Designing a nanobody against Catellatospora matrixin

The target is matrixin from Catellatospora, possibly a single domain of it: MALPAFSVKPYDYNSLWQVPMDRALSAWNVTPTPVWITKSSSAKSIIVAQQYPGKTWFGLYTPHGSKPDRYFDIKLNSLEISKATTNFDKFVQYNLVHELGHALSLIDNPVTSQVSIMKYGVDFNLYYVPQQYDINDVNNYYN

The starting nanobody, numbered sequentially along its chain: DVQLVESGGGLVQPGGSLRLSCAASESIFKGNTMAWYRQGPGEQRELVAVITSRGYAKYADSVKGRFTISRDNAKNMVYLLMSNLRPEDTAVYYCNRKGGEPWGQGTQVTVSS

The two are predicted to dock like this:
């Protein structure tokens, strides 16, 4: 089973996007899990924020390749995100934390009464970092 | 109670080797990903290596190929074998469970040029 340690290609945006995107990586990295996300110019995996006209999703994780050489892209839809809220920083961070959960093999809408950043409809003003359920789920896979 | 004790640091020439040891309490160690961190003069503490409870290890790019983390689960010990040391490796080295507090006192590694 692959370690939950991977690199993404460095991204470089204005501070409105850069700050919450960097916070999302940090939010996973500080968890009590083996997760370790880094930036490397040689990485194949990318995170990109741009407009996607006609698309209604806020974020999209797409895996590529096959084990052990998997990589991914994560797309953040700047058009839909900007329309959705005035609490921009937390919503960008929440969406990227969520999509990074998919890179860690977490699945949407887990069946639980506990808070999880993988559930739809979570209050991102309160829950924009990995929650205890998410931490336990990662540790069950990888620790 | 003493929860984390790092040892094995010292003064070494560039190209030299050291082996750091970490004794951890059972509550910190058992079932947890363990890690070595370091903090250089005027710098933030940074992650150097991790090792999962099953023994899978990962390293910072700056130390890959030169450092080896290992663990002895029967003794609640974590080790960091450092080889081909460079002046930029000079730091206080700390062990902990990944993401954990509190910290031990650390062990000083000084690589003099």
């Amino acid at each position: 089973m692959a370690l939950p340690a991977f690199s993404v290609k460095p991204y470089d945006y204005n501070s409105l996007w850069q700050v919450p995107m960097d916070r999302a990586l940090s939010a996973w990295n500080v968890t009590p899990t083996p997760v370790w996300i880094t930036k490397s110019s040689s990485a194949k995996s990318i995170i990109v924020a741009q407009q996607y006209p006609g698309k209604t999703w806020f974020g999209l994780y797409t895996p590529h390749g096959s084990k052990p050489d998997r990589y991914f892209d994560i797309k953040l839809n700047s058009l839909e995100i900007s329309k959705a809220t005035t609490n921009f920083d937390k919503f960008v961070q929440y969406n990227l934390v969520h999509e990074l959960g998919h890179a860690l093999s977490l699945i949407d809408n887990p069946v639980t009464s506990q808070v999880s950043i993988m559930k739809y409809g979570v209050d991102f003003n309160l829950y924009y970092v990995p929650q205890q359920y998410d931490i336990n789920d990662v540790n069950n896979y990888y620790n | 109670d003493v929860q984390l004790v790092e040892s094995g640091g010292g003064l070494v020439q560039p190209g030299g080797s050291l082996r750091l040891s970490c004794a951890a309490s059972e509550s910190i160690f058992k079932g947890n990903t363990m890690a070595w961190y370091r903090q250089g003069p005027g710098e933030q503490r940074e992650l150097v290596a991790v090792i999962t409870s099953r023994g899978y290890a990962k390293y910072a790019d700056s130390v890959k190929g030169r450092f080896t983390i290992s663990r002895d689960n029967a003794k609640n010990m974590v080790y960091l074998l450092m080889s081909n040391l460079r002046p930029e490796d000079t730091a206080v080295y700390y062990c902990n469970r990944k993401g954990g507090e509190p910290w031990g006192q650390g062990t000083q590694v000084t690589v003099s040029s």

Nothing here was measured in the lab, and all structures and binding outcomes are computed predictions.

1. What happens when the binder takes T33S in CDR1 and R54T in CDR2? The variant comes out far behind the starting design in the prediction, with no reliable bound position. Binder T33 lies against target T33 and P34 and hydrogen-bonds to target N143, while binder R54 bonds to the backbone of target Y141 and N143. Shorter side chains may fall short of these partners, but either substitution could be responsible.

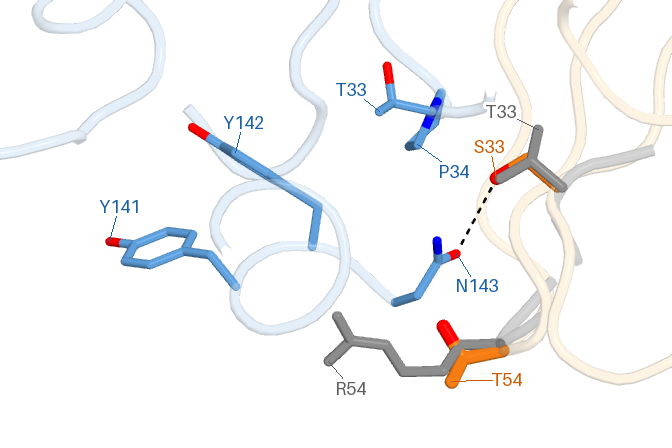
T33S and R54T near target T33, P34, Y141 and N143, with old side chains gray, new ones orange and target residues blue. Throughout, dashed lines are the polar contacts of just the one model drawn; only those that persist from model to model count as bonds in the text.

2. How does S53A in CDR2 fare? It is predicted to make little difference. Alanine keeps serine's backbone hydrogen bond to target N143 and also rests against that residue, so the hydroxyl seems dispensable here.

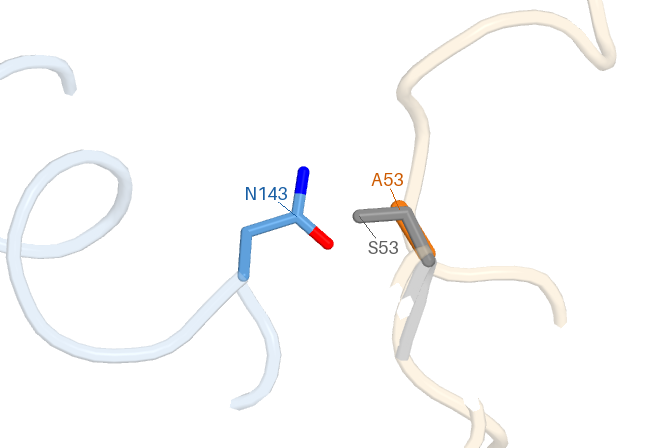
S53A beside target N143.

3. What does K98Q do in CDR3? It is expected to hurt badly, and the model cannot place the binder with confidence. Lysine donates hydrogen bonds to the backbone of target N29, T31, T33 and V35. Its charged tip suits a cluster of carbonyl oxygens, which the shorter, neutral glutamine probably cannot satisfy.

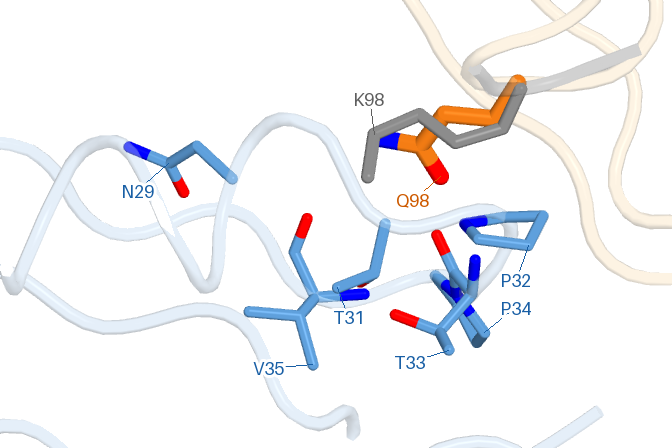
K98Q laid onto the earlier design's pose, near target N29, T31, T33 and V35.

4. And N32D in CDR1? This is a poorer predicted binder. Both asparagine and aspartate only graze target N143, so the contacts do not explain the loss, though the added negative charge may play a part.

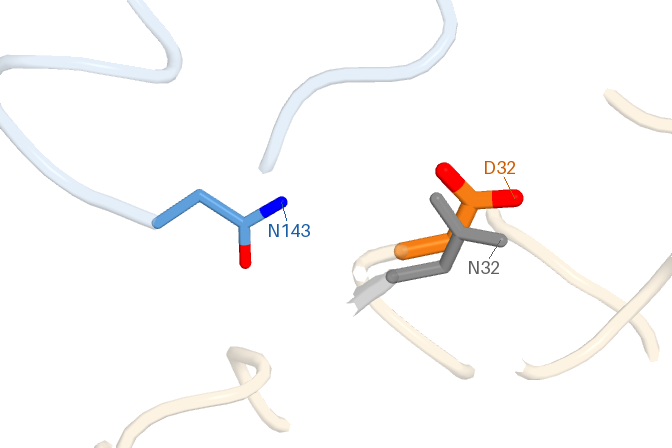
N32D beside target N143.

5. What comes of pairing T33Q with T52F in CDR2? The pair falls far behind in the prediction and yields no dependable complex. Both original threonines touch target P34 and N143. Larger residues may crowd this patch, although their separate effects are unknown.

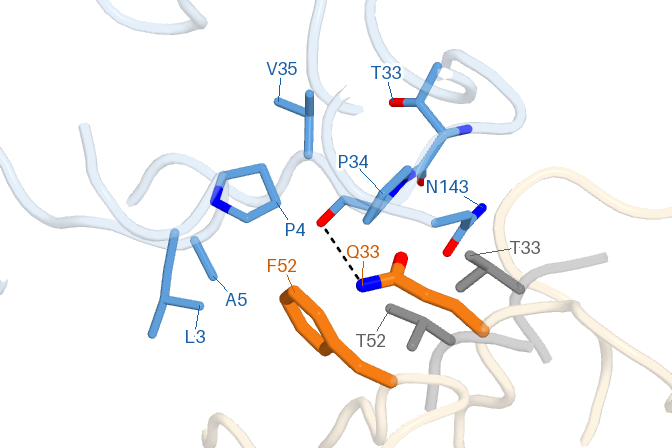
T33Q and T52F near target T33, P34 and N143.

6. How about T33V together with A57T in CDR2? This variant comes out ahead in the prediction and becomes the working design. Valine, shaped like threonine but nonpolar, keeps the contacts with target T33 and P34 and packs against target N143 instead of hydrogen-bonding to it. Binder S53 gains hydrogen bonding to that asparagine, and binder K98 now touches target P32. Position 57 only brushes target L3 before and after, which points toward valine as the cause without proving it.

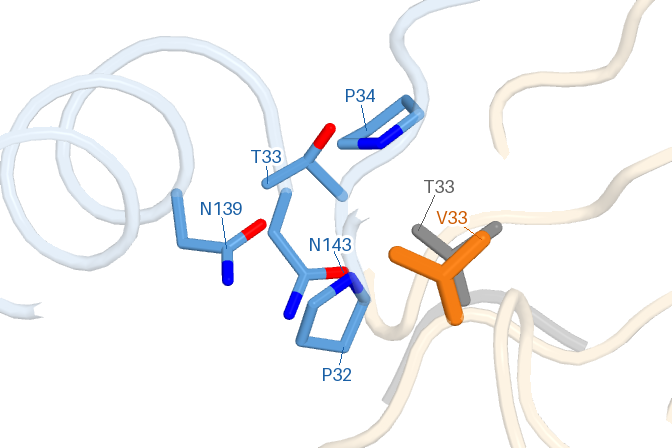
T33V near target T33, P34 and N143.

7. What is the effect of V50L in CDR2? It is expected to help, and it joins the working design. Valine touches target W36, whereas the longer leucine reaches target P34 as well. It probably fills more of the hydrophobic space between the two rings.

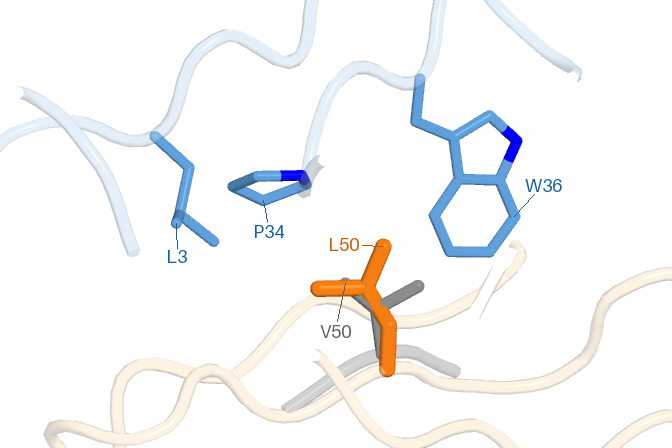
V50L near target P34 and W36.

8. Where do S53Q and T57L leave the binder? They leave it roughly level in the prediction, so neither is kept. Glutamine retains the backbone hydrogen bond to target N143 and replaces serine's other bonds with packing. Leucine makes no lasting contact, and binder Y56 slips off target L3. These contacts may matter little, or the changes may offset each other.

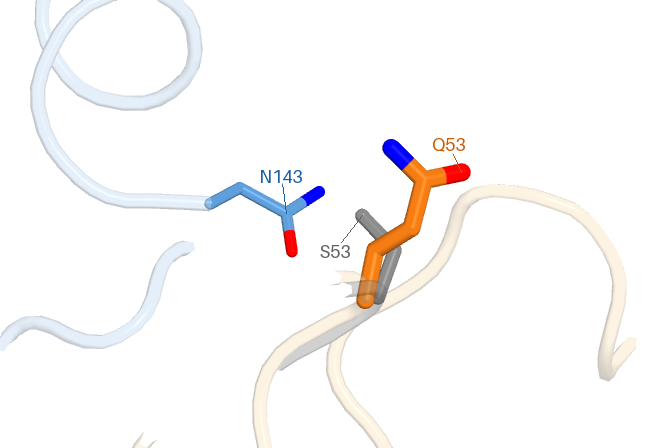
S53Q beside target N143.

9. What does K98Q do in the current working design? Again it gives a far poorer predicted binder with no trustworthy placement. The lysine it removes bonds to the same stretch of target backbone and also touches target P32. The substitutions adopted since round 3 apparently cannot make up for it.

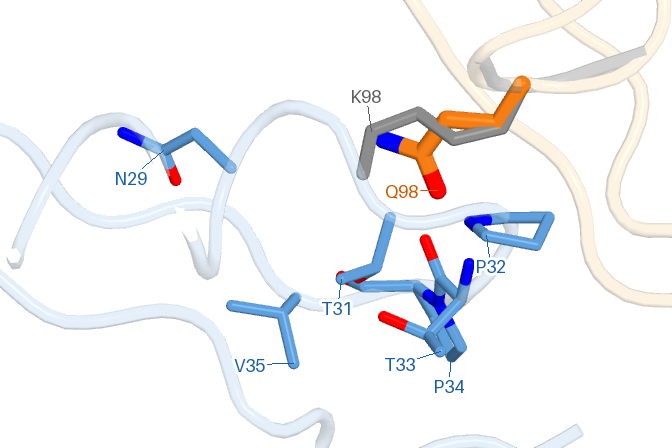
K98Q laid onto the earlier design's pose, near target N29, T31, P32, T33 and V35.

10. What follows from K58N in CDR2? The result is a better predicted binder, which becomes the working design. Lysine lies against target A5 and W36, while asparagine lies against target L3 and W36. A shorter, uncharged side chain may sit more easily on this nonpolar surface.

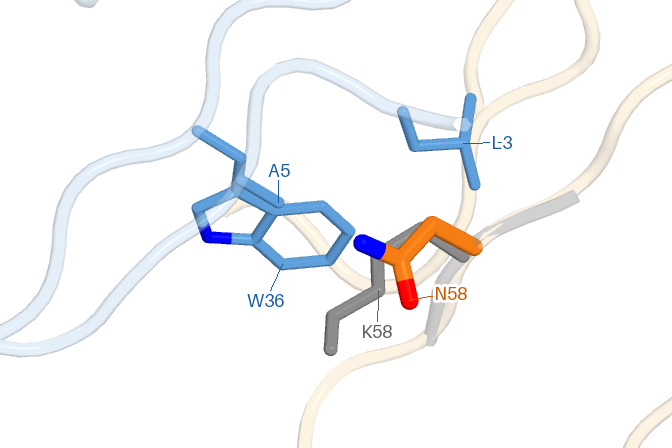
K58N near target L3, A5 and W36.

11. How does the binder respond to G31F in CDR1? It comes out far behind in the prediction. Glycine's backbone hydrogen bond to target N143 disappears, and phenylalanine finds no steady partner. Binder V33 and S53 also lose their hold on that asparagine, suggesting that the bulky ring disturbs the surrounding loops.

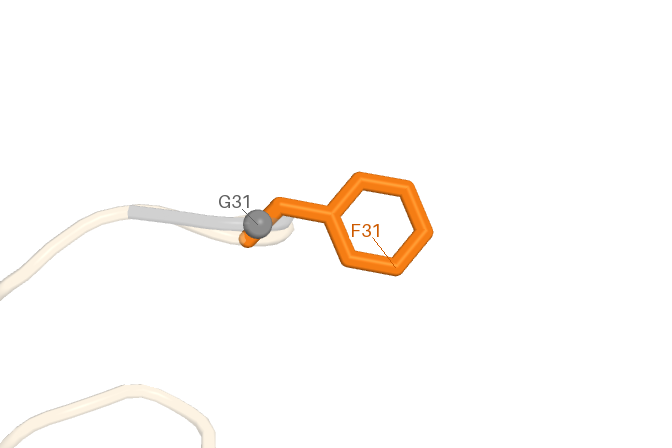
Close-up of G31F, with no target residue near enough to be drawn.

12. What about L50Y with Y59I in CDR2? Together they are expected to hurt. Tyrosine keeps leucine's contacts with target P34 and W36 and adds a hydrogen bond to the proline's backbone. However, binder N58 loses target L3, and binder K98 shifts its packing from target P32 to T33. Position 59 only skims target W36 either way. Either substitution could be at fault, but the extra bond does not secure a gain.

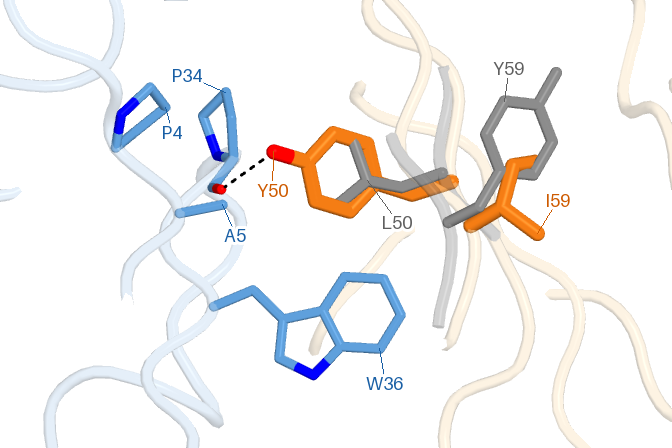
L50Y and Y59I near target P34 and W36.

13. How do Y59K and, in CDR3, G99Y perform? The prediction puts them behind the working design. Position 59 still hardly meets target W36, while Y99 rests on target V30, which glycine only grazes. The contacts offer no clear explanation. Losing the ring at 59 or glycine's flexibility at 99 might be the cost.

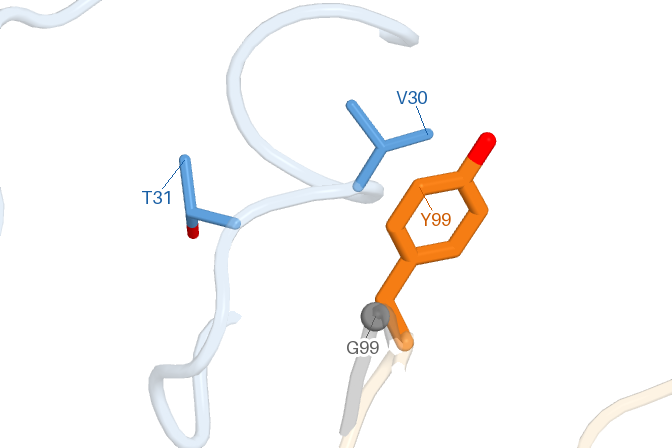
G99Y near target V30 and T31.

14. What happens with G31N plus S53A? Predicted binding is about unchanged, and the working design stays. Both positions keep their backbone hydrogen bonds to target N143, though serine's additional bonds go. Glycine therefore seems replaceable at 31, provided the backbone contact survives.

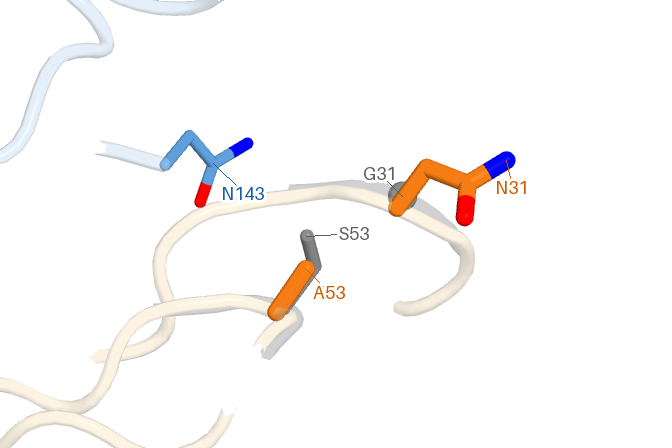
G31N and S53A beside target N143.

15. What does Y59F do on its own? It ties with the working design in the prediction and is not adopted. Both rings have only marginal contact with target W36, so the hydroxyl appears to contribute little.

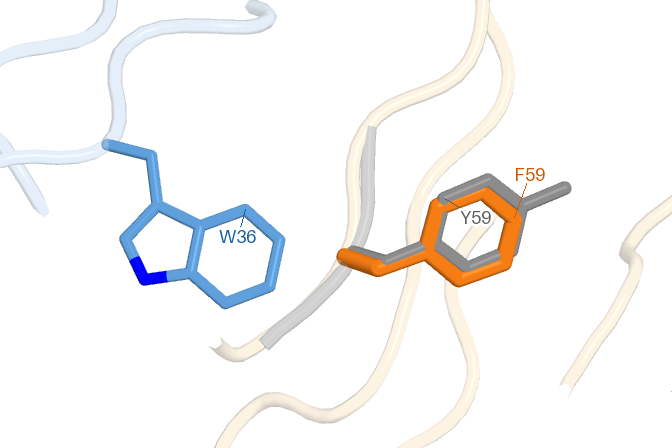
Y59F near target W36.

16. How does Y56W in CDR2 compare? It is expected neither to help nor to hurt, and tyrosine stays. Tyrosine lightly touches target L3 and Y142, while tryptophan settles against target P4 and P34. Binder N58 loses its contact with target L3, which may cancel any benefit.

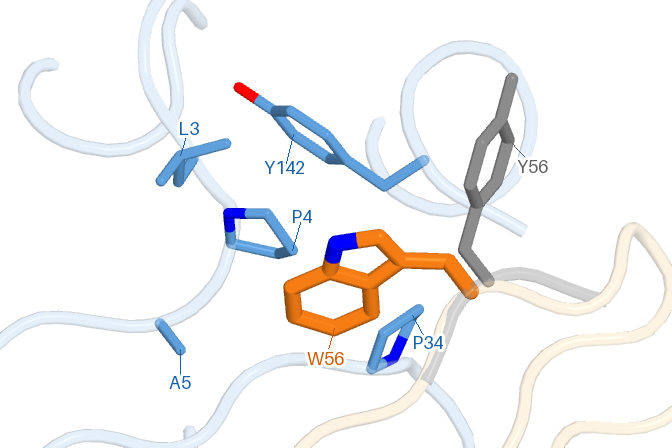
Y56W near target L3, P4, P34 and Y142.

The best design overall is the one from round 10, carrying T33V, V50L, A57T and K58N. It is a far better predicted binder than the start, with a confidently modelled interface.

Its sequence is: DVQLVESGGGLVQPGGSLRLSCAASESIFKGNVMAWYRQGPGEQRELVALITSRGYTNYADSVKGRFTISRDNAKNMVYLLMSNLRPEDTAVYYCNRKGGEPWGQGTQVTVSS

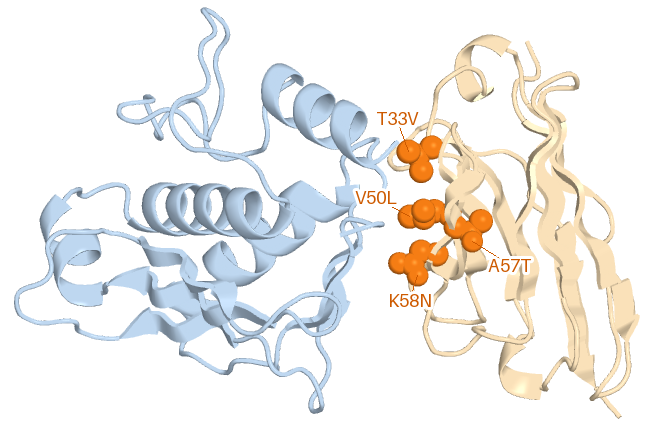
The whole final complex, with the target pale blue, the binder pale orange and side chains that differ from the start as orange spheres.

What does this target want from a binder? The predictions favor a long, positively charged side chain at binder position 98, where lysine bonds to the backbone of target N29, T31, T33 and V35. Over target P34 and W36, they favor moderately sized nonpolar residues: leucine at binder 50 and probably valine at 33, with L47 and A60 also resting on the tryptophan. At binder 58, neutral asparagine is preferred to lysine.

At the target's chain end, the favored design holds N143 through the backbones of binder G31 and S53, packing from V33 and T52, and hydrogen bonds from R54, which also reaches target Y141. Binder positions 53 and 56 tolerate some variety.

The predictions argue against glutamine at binder 98, phenylalanine at 31 and aspartate at 32. Evidence from paired substitutions is less certain, but it suggests keeping 33 and 52 compact, retaining R54 and a ring at 59, and being wary of tyrosine at 50 or 99.